# Side-chain replacements in a minibinder for GreA

The target is transcription elongation factor GreA.

Target sequence: MNKDYQLTQEGYDELKQEADELISRRGELAEAIKVARDQGDLSENSEYHDAKDEQGRVESRISEINHILTNAKIIETSKSSEVVIGSTVTLENEKGKEVKYAVVSSVEANPLERKISDQSPIGKSLLGQKIGDAVAVELPAGTVNYKIKEIS

Starting binder sequence: DDEEDLTVLEYFYIMLDKKFLKLRRLFKKRKFSRKEKIRIIRAAAADMVKRILRRNPGTSKKRARAVFRIVYNSQKAILLQ

Computed backbone of the complex, before any changes:
Amino acid sequence: MNKDYQLTQEGYDELKQEADELISRRGELAEAIKVARDQGDLSENSEYHDAKDEQGRVESRISEINHILTNAKIIETSKSSEVVIGSTVTLENEKGKEVKYAVVSSVEANPLERKISDQSPIGKSLLGQKIGDAVAVELPAGTVNYKIKEIS
Amino acid sequence: DDEEDLTVLEYFYIMLDKKFLKLRRLFKKRKFSRKEKIRIIRAAAADMVKRILRRNPGTSKKRARAVFRIVYNSQKAILLQ
């Protein structure tokens, strides 16, 4: 992974808030584990195992966020006439249907939020492009052609 | 038509996933029966969807099933060529 994480200020703040909320849950999880442990038979206690699993997920995510934030480089949003990391682009397919994607760093990528990585083929194809430019996306089922309608 | 947009996004998400890329290389280098390939792909799709849904709490059961179908079919299309 590239050590320079490029984030918007908003993305940085969102990760910081997520980390803070996860940190606040540490005490509750530690207490739940202690209570379950005090009941005796840990190998058969599903509540203990669930709490330990959640603790592991929480600690792993906190560590990941701290790494991202320590290495982050804040970028300005919406200051360019061409697509950059942080841009939201409106694409029109051949049928005239419009879709919006946010181009983000890989650590912010989330397909259900329509956030695509700058490292993906479509993200790479969009970077540096301008309104009116065409982008072809090759899928296993065929090529989808888009035109950039709006950059914000 | 939201399903088409999701298919595009899931394909590109899949192509950046390190576990999927390792599996892709494995399928190119070793022979598996079709039954074995399907079982392995289904497990890989379930794992990837679990990771996606962890980042998206509140996803409905209906949407989660759609995500799995799209991921599984995309992984099959890539791996069973």

All structures here are computed, and each outcome comes from scoring a predicted interface rather than from a measurement.

## Around target P140 and P111

Trial 1. Binder A77, in helix 4, only grazes target P140. What does the replacement A77P do?

Result: It is predicted to diminish binding, so the starting sequence remains the working design. The variant cannot be placed reliably on the target. Proline lacks the backbone NH that a helix uses for hydrogen bonding, so it may distort helix 4.

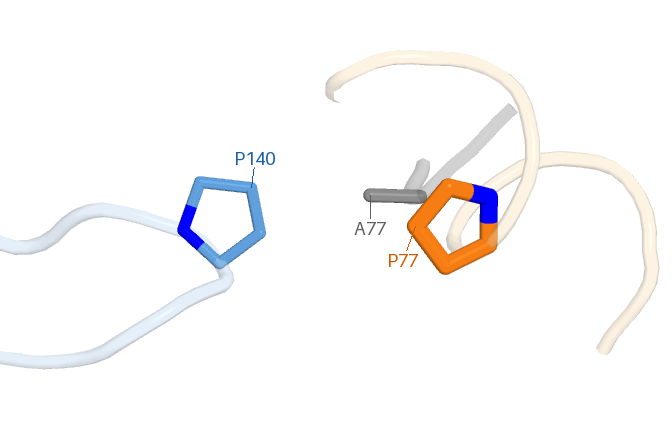
A77P beside target P140, with the variant laid onto the earlier design's pose, the old side chain in gray, the new one in orange and the target in blue. These views use one predicted model apiece and draw its polar contacts as dashes; the text follows the consensus of the predictions, so the two can differ.

Trial 2. In helix 1, binder Y13 rests against target P111. How does Y13M compare?

Result: The two are about level by the score, and tyrosine stays. M13 still meets P111, while binder F12 picks up target S120. A flexible, nonpolar methionine can apparently cover the proline about as well as the aromatic ring does.

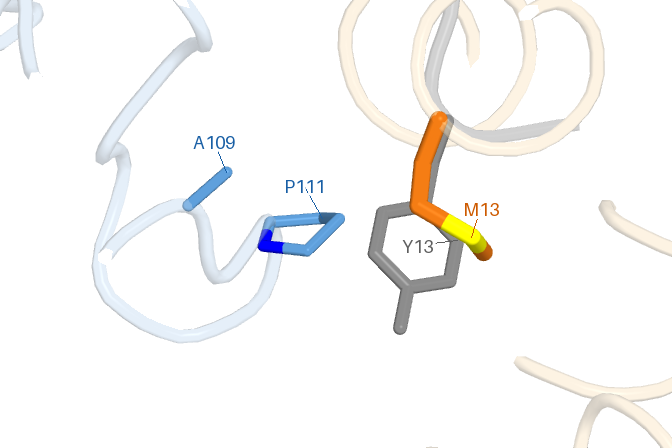
Y13M with target A109 and P111.

Trial 3. Binder S74, in helix 4, has no lasting contact with the target. What follows from S74L?

Result: This replacement is predicted to boost binding and enters the working design. L74 lies against target P140, and in helix 1 binder F12 gains target S120 and binder Y13 gains target A109. Leucine probably has the size and shape to cover a nonpolar ring that the short, polar serine leaves exposed.

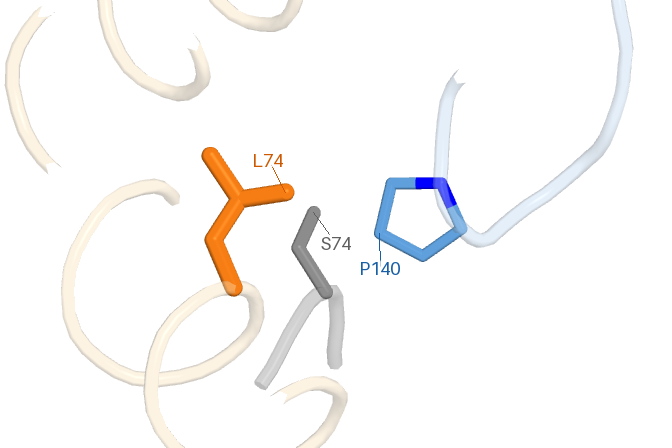
S74L next to target P140.

Trial 4. With binder L74 now touching target P140, how does L74F fare?

Result: It is far inferior by the score, and leucine is kept. F74 makes no stable target contact, and binder V67 loses target L112. Phenylalanine is also hydrophobic, but its broad, rigid ring may fit poorly here and shift helix 4.

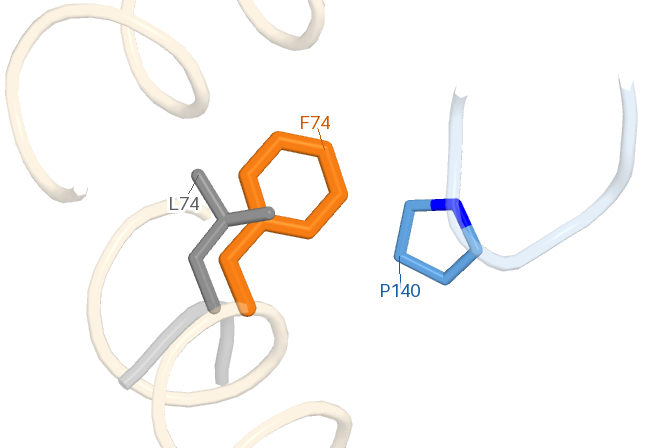
L74F and target P140.

Trial 5. In the working design, binder Y13 touches both A109 and P111 of the target. What is the effect of Y13R?

Result: Binding is predicted to diminish, so Y13 remains. R13 retains only P111. Binder L16 also loses target Q119, and binder L74 loses target P140. A charged group is probably a poor match for this small nonpolar patch.

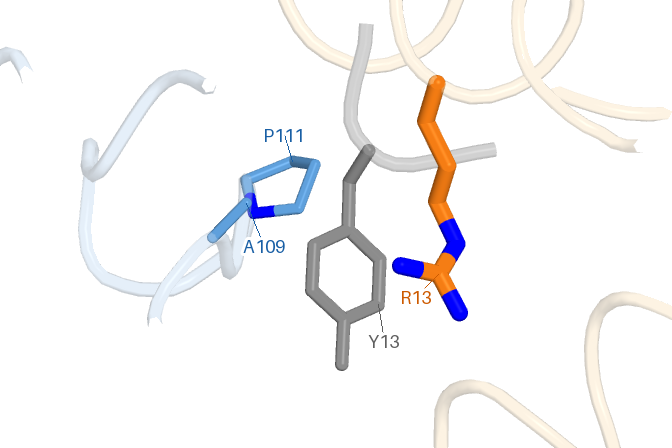
Y13R alongside target A109 and P111.

## Target A109 to L112 and L139 to P140

Trial 6. Binder N56, in the loop after helix 3, hydrogen-bonds to target N110 and leans on target L112. What happens with N56S?

Result: Serine is inferior by the score and is not adopted. S56 keeps both interactions, though binder F12 parts from target L139. The local contacts do not explain the drop, but a shorter side chain might make them with poorer geometry.

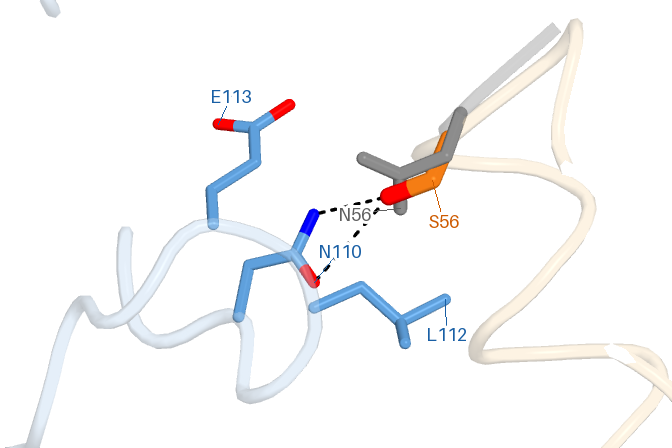
N56S among target N110, L112 and E113.

Trial 7. Back in helix 4, binder L74 sits against target P140. What does L74A do?

Result: Alanine is predicted to diminish binding, and L74 stays. A74 has no consistent target partner, and a new backbone hydrogen bond between binder D1 and target K97 does not make up the difference. With serine and alanine apparently too short and phenylalanine too bulky, the site seems to suit a medium aliphatic side chain.

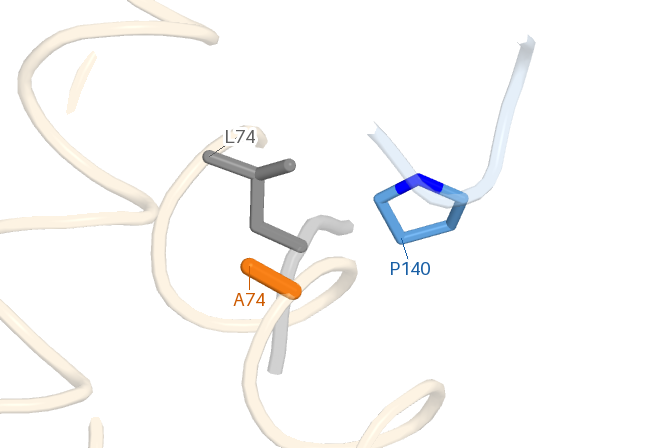
L74A with target P140.

Trial 8. Binder Y11, in helix 1, lies across target L139 and P140. How does Y11H compare?

Result: By the score it is inferior, so tyrosine is retained. H11 touches P140 but not L139. Binder L74 and A77 both lose target P140, although binder L9 gains target I116. The smaller, more polar ring probably covers this hydrophobic stretch less well, which may also unsettle helix 4.

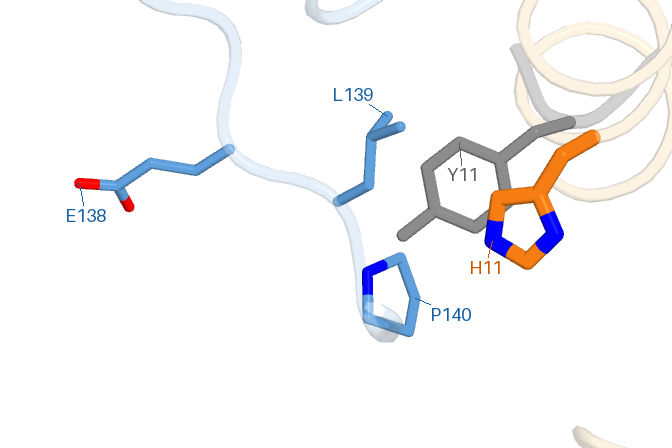
Y11H near target E138, L139 and P140.

Trial 9. The ring of binder Y13 spans target A109 and P111. What comes of Y13I?

Result: The replacement is predicted to diminish binding and is set aside. I13 reaches only P111. Contacts also disappear between binder E10 and target P111, binder F12 and target L139, and binder V67 and target L112. Isoleucine is short and branches near the backbone, so it may change how helix 1 sits.

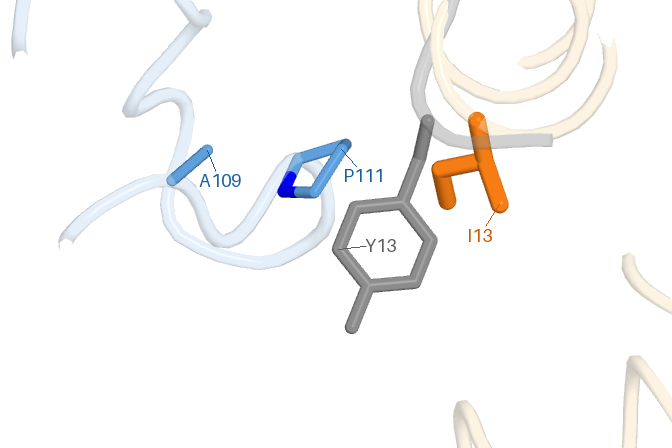
Y13I beside target A109 and P111.

Trial 10. Binder N56 has its hydrogen bond to target N110 and its contact with target L112. How does N56T fare?

Result: Threonine is inferior by the score, leaving N56 in place. T56 preserves both interactions, so again the contacts offer no explanation. Since both small hydroxyl side chains fall short, the reach or bonding geometry of asparagine's amide may matter.

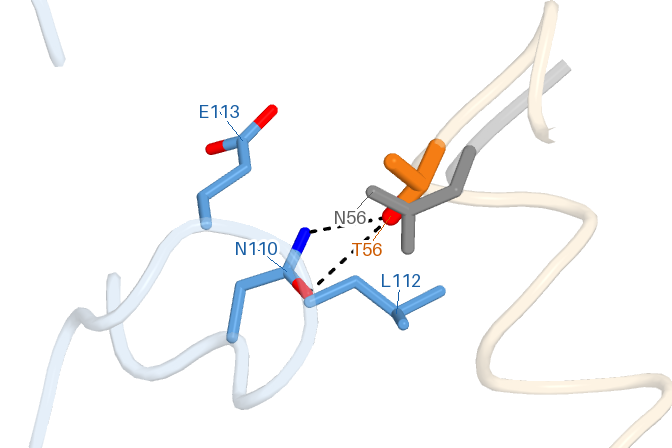
N56T with target N110, L112 and E113.

## Along binder helix 1

Trial 11. Binder F12 sits among target S120, P121, I122, V137 and L139. What does adding a hydroxyl through F12Y do?

Result: Predicted binding is essentially unchanged, and the working design keeps F12. Y12 holds all of those partners except L139. Binder V8 gains target V137 and L139, while binder Y13 loses target A109. The two rings seem to occupy the site similarly, with gains and losses roughly cancelling.

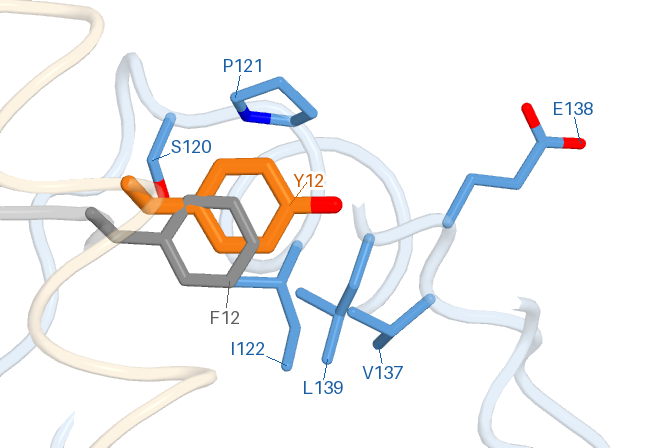
F12Y amid target S120, P121, I122, V137, E138 and L139.

Trial 12. One helical turn along, binder L16 touches target Q119 and S120. What is the effect of L16V?

Result: Valine is superior by the score and joins S74L in the working design. V16 keeps both partners and adds target S117. Binder M15 gains target P121 and binder I52 gains target P111, although binder F12 loses target S120. The more compact side chain may let the helix settle closer to the target.

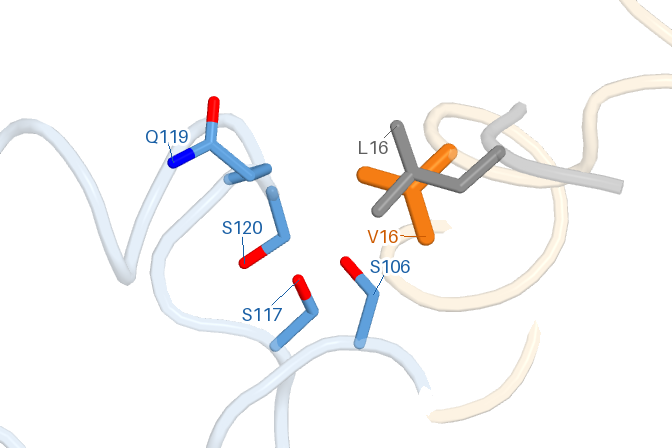
L16V with target S106, S117, Q119 and S120.

Trial 13. Near the start of helix 1, binder D5 now forms a hydrogen bond with target Y101 and a salt bridge with target R114. What follows from D5M?

Result: It is predicted to diminish binding sharply, so D5 stays. M5 makes neither interaction and touches target L112 instead. Binder E10 loses target P111, and binder V16 loses target S117. The carboxylate probably holds this end of the helix in position, a role that uncharged methionine cannot fill.

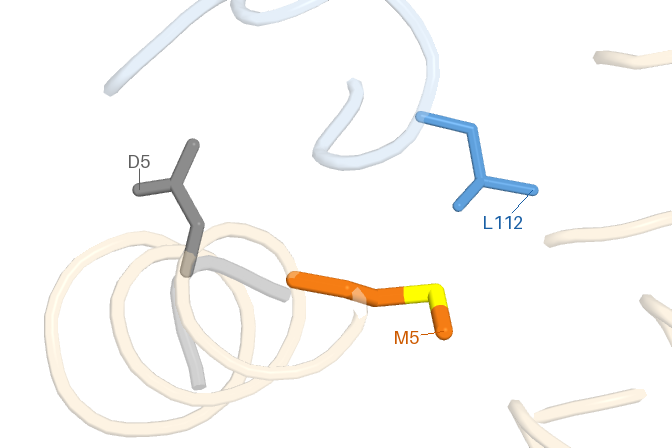
D5M and target L112, with the old binder laid onto the new pose.

Trial 14. Binder Y13 still covers target A109 and P111. How does Y13L compare?

Result: Leucine is far inferior by the score, and Y13 is kept. L13 meets only P111, while binder V16 loses target S117 and binder I52 loses target P111. Missing A109 cannot be the whole explanation, since methionine also touches only P111 and is tolerated in the starting design. The position may need a long, uncharged side chain, either flat or flexible.

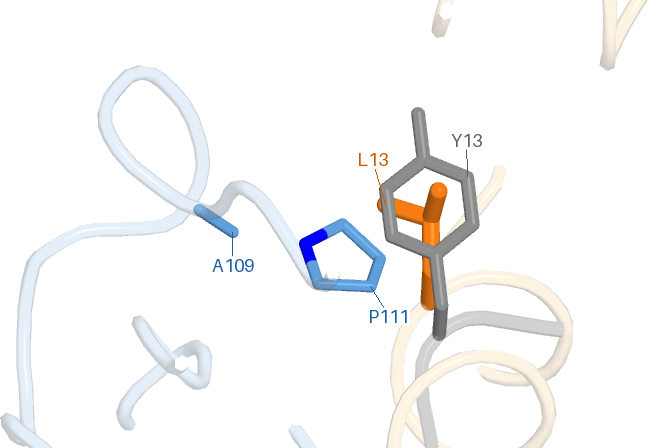
Y13L next to target A109 and P111.

## Binder helix 3 and the surroundings of target L112

Trial 15. Binder R54, in helix 3, has no persistent target partner in the working design. What does R54Y do?

Result: It makes no appreciable difference by the score, and arginine remains. Y54 does reach target L22, but this contact lies away from the main patch and may be too peripheral to matter.

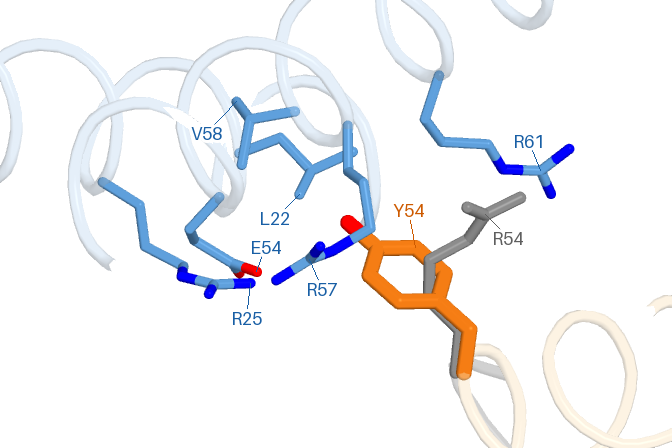
R54Y with target L22, R25, E54, R57, V58 and R61.

Trial 16. Binder E10, in helix 1, rests on target P111. What happens when E10R reverses its charge?

Result: Binding is predicted to diminish greatly, so E10 is retained. R10 has no stable target contact. Binder L9 loses target Y101 and R114, and binder F12 loses target V137. New contacts do form: binder E3 makes a salt bridge with target K95, and binder E4 touches target V99 and hydrogen-bonds to target Y101. The pattern suggests that helix 1 shifts, engaging its tip at the expense of its middle.

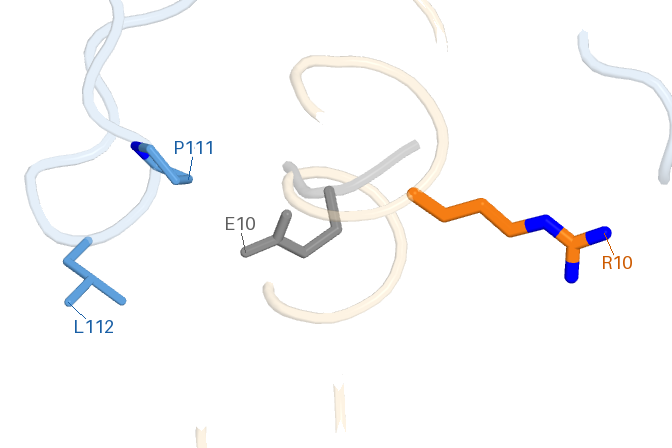
E10R near target P111 and L112.

Trial 17. Binder T59, in the loop between helices 3 and 4, just brushes target L112. How does T59W fare?

Result: The variant is far inferior by the score and is not carried forward. Its placement on the target is too uncertain for contacts to be read. One possibility is that the large indole ring crowds the loop where it approaches L112.

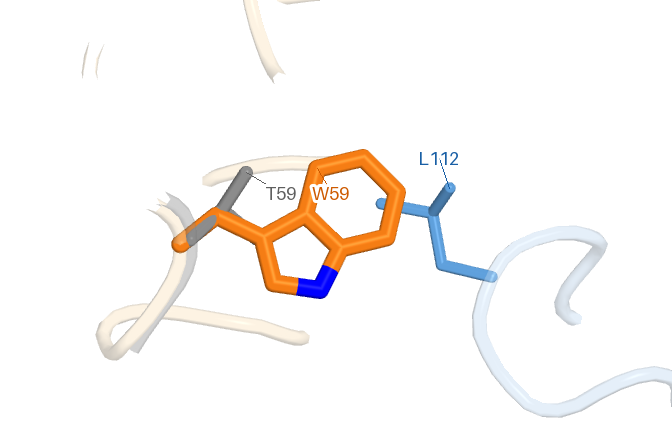
T59W beside target L112, with the variant laid onto the earlier design's pose.

## The target strands facing helix 1

Trial 18. In the working design, binder F12 contacts target I122 and V137. What is the effect of F12A?

Result: It is predicted to boost binding strongly and becomes part of the working design. A12 touches target I116 instead. Binder E4 gains a hydrogen bond to target N93 and a contact with target V144, and binder D5 gains target V99. An aromatic ring here, whether phenylalanine or tyrosine, may prop the helix away from the strands, whereas a methyl group could let it lie closer.

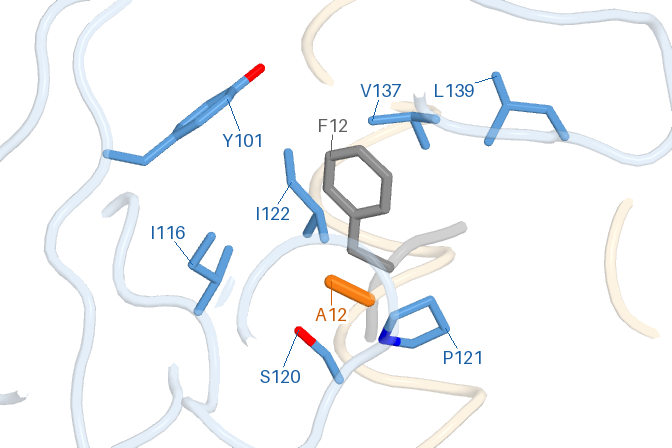
F12A among target Y101, I116, S120, P121, I122, V137 and L139.

Trial 19. Binder E4, early in helix 1, now hydrogen-bonds to target N93 and touches target V144. What comes of E4L?

Result: Predicted binding holds about steady, and E4 stays. L4 keeps the V144 contact but gives up the hydrogen bond. That bond may contribute little, or leucine's nonpolar surface may offset its loss.

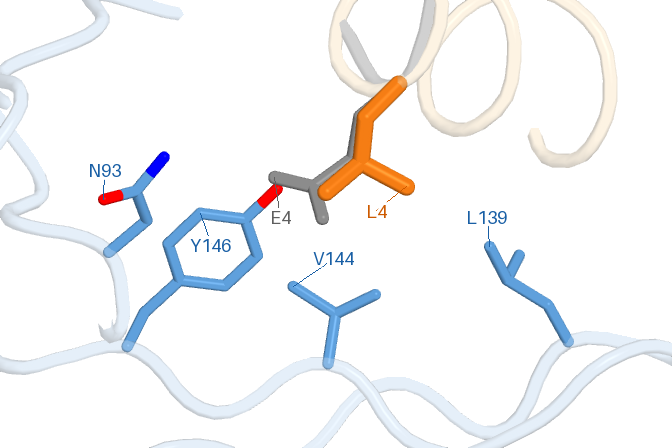
E4L with target N93, L139, V144 and Y146.

## The whole interface

The best design overall is S74L/L16V/F12A. It is far superior to the start by the score, and its interface is predicted with confidence.

Its sequence: DDEEDLTVLEYAYIMVDKKFLKLRRLFKKRKFSRKEKIRIIRAAAADMVKRILRRNPGTSKKRARAVFRIVYNLQKAILLQ

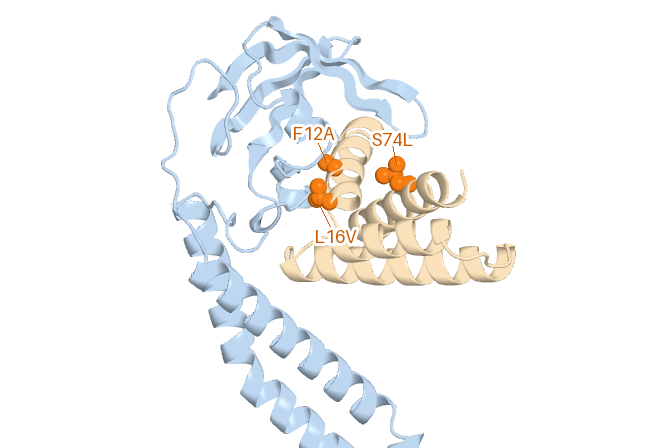
The final complex, with the target in pale blue, the binder in pale orange and the side chains of S74L/L16V/F12A as orange spheres.

The predictions favor a binder whose helix 1 fits closely against GreA's strands and neighboring loops. That means compact side chains in the middle of the helix: alanine at binder position 12, against target I116, and valine at 16, against target S117, Q119 and S120. They also favor aspartate at binder position 5 for target Y101 and R114, glutamate at 10 beside target P111, and tyrosine at 11 across target L139 and P140. Binder position 13 suits tyrosine, with methionine comparable in the starting design.

Outside helix 1, the predictions favor asparagine at binder position 56, hydrogen-bonded to target N110, and leucine at 74, against target P140. Binder positions 4 and 54 each tolerate the one alternative tried.

In the binder, the predictions argue against aromatic rings at 12, arginine or branched aliphatic residues at 13, methionine at 5, arginine at 10 and histidine at 11. They also disfavor small hydroxyl side chains at 56, tryptophan at 59, proline at 77, and either a very small residue or phenylalanine at 74.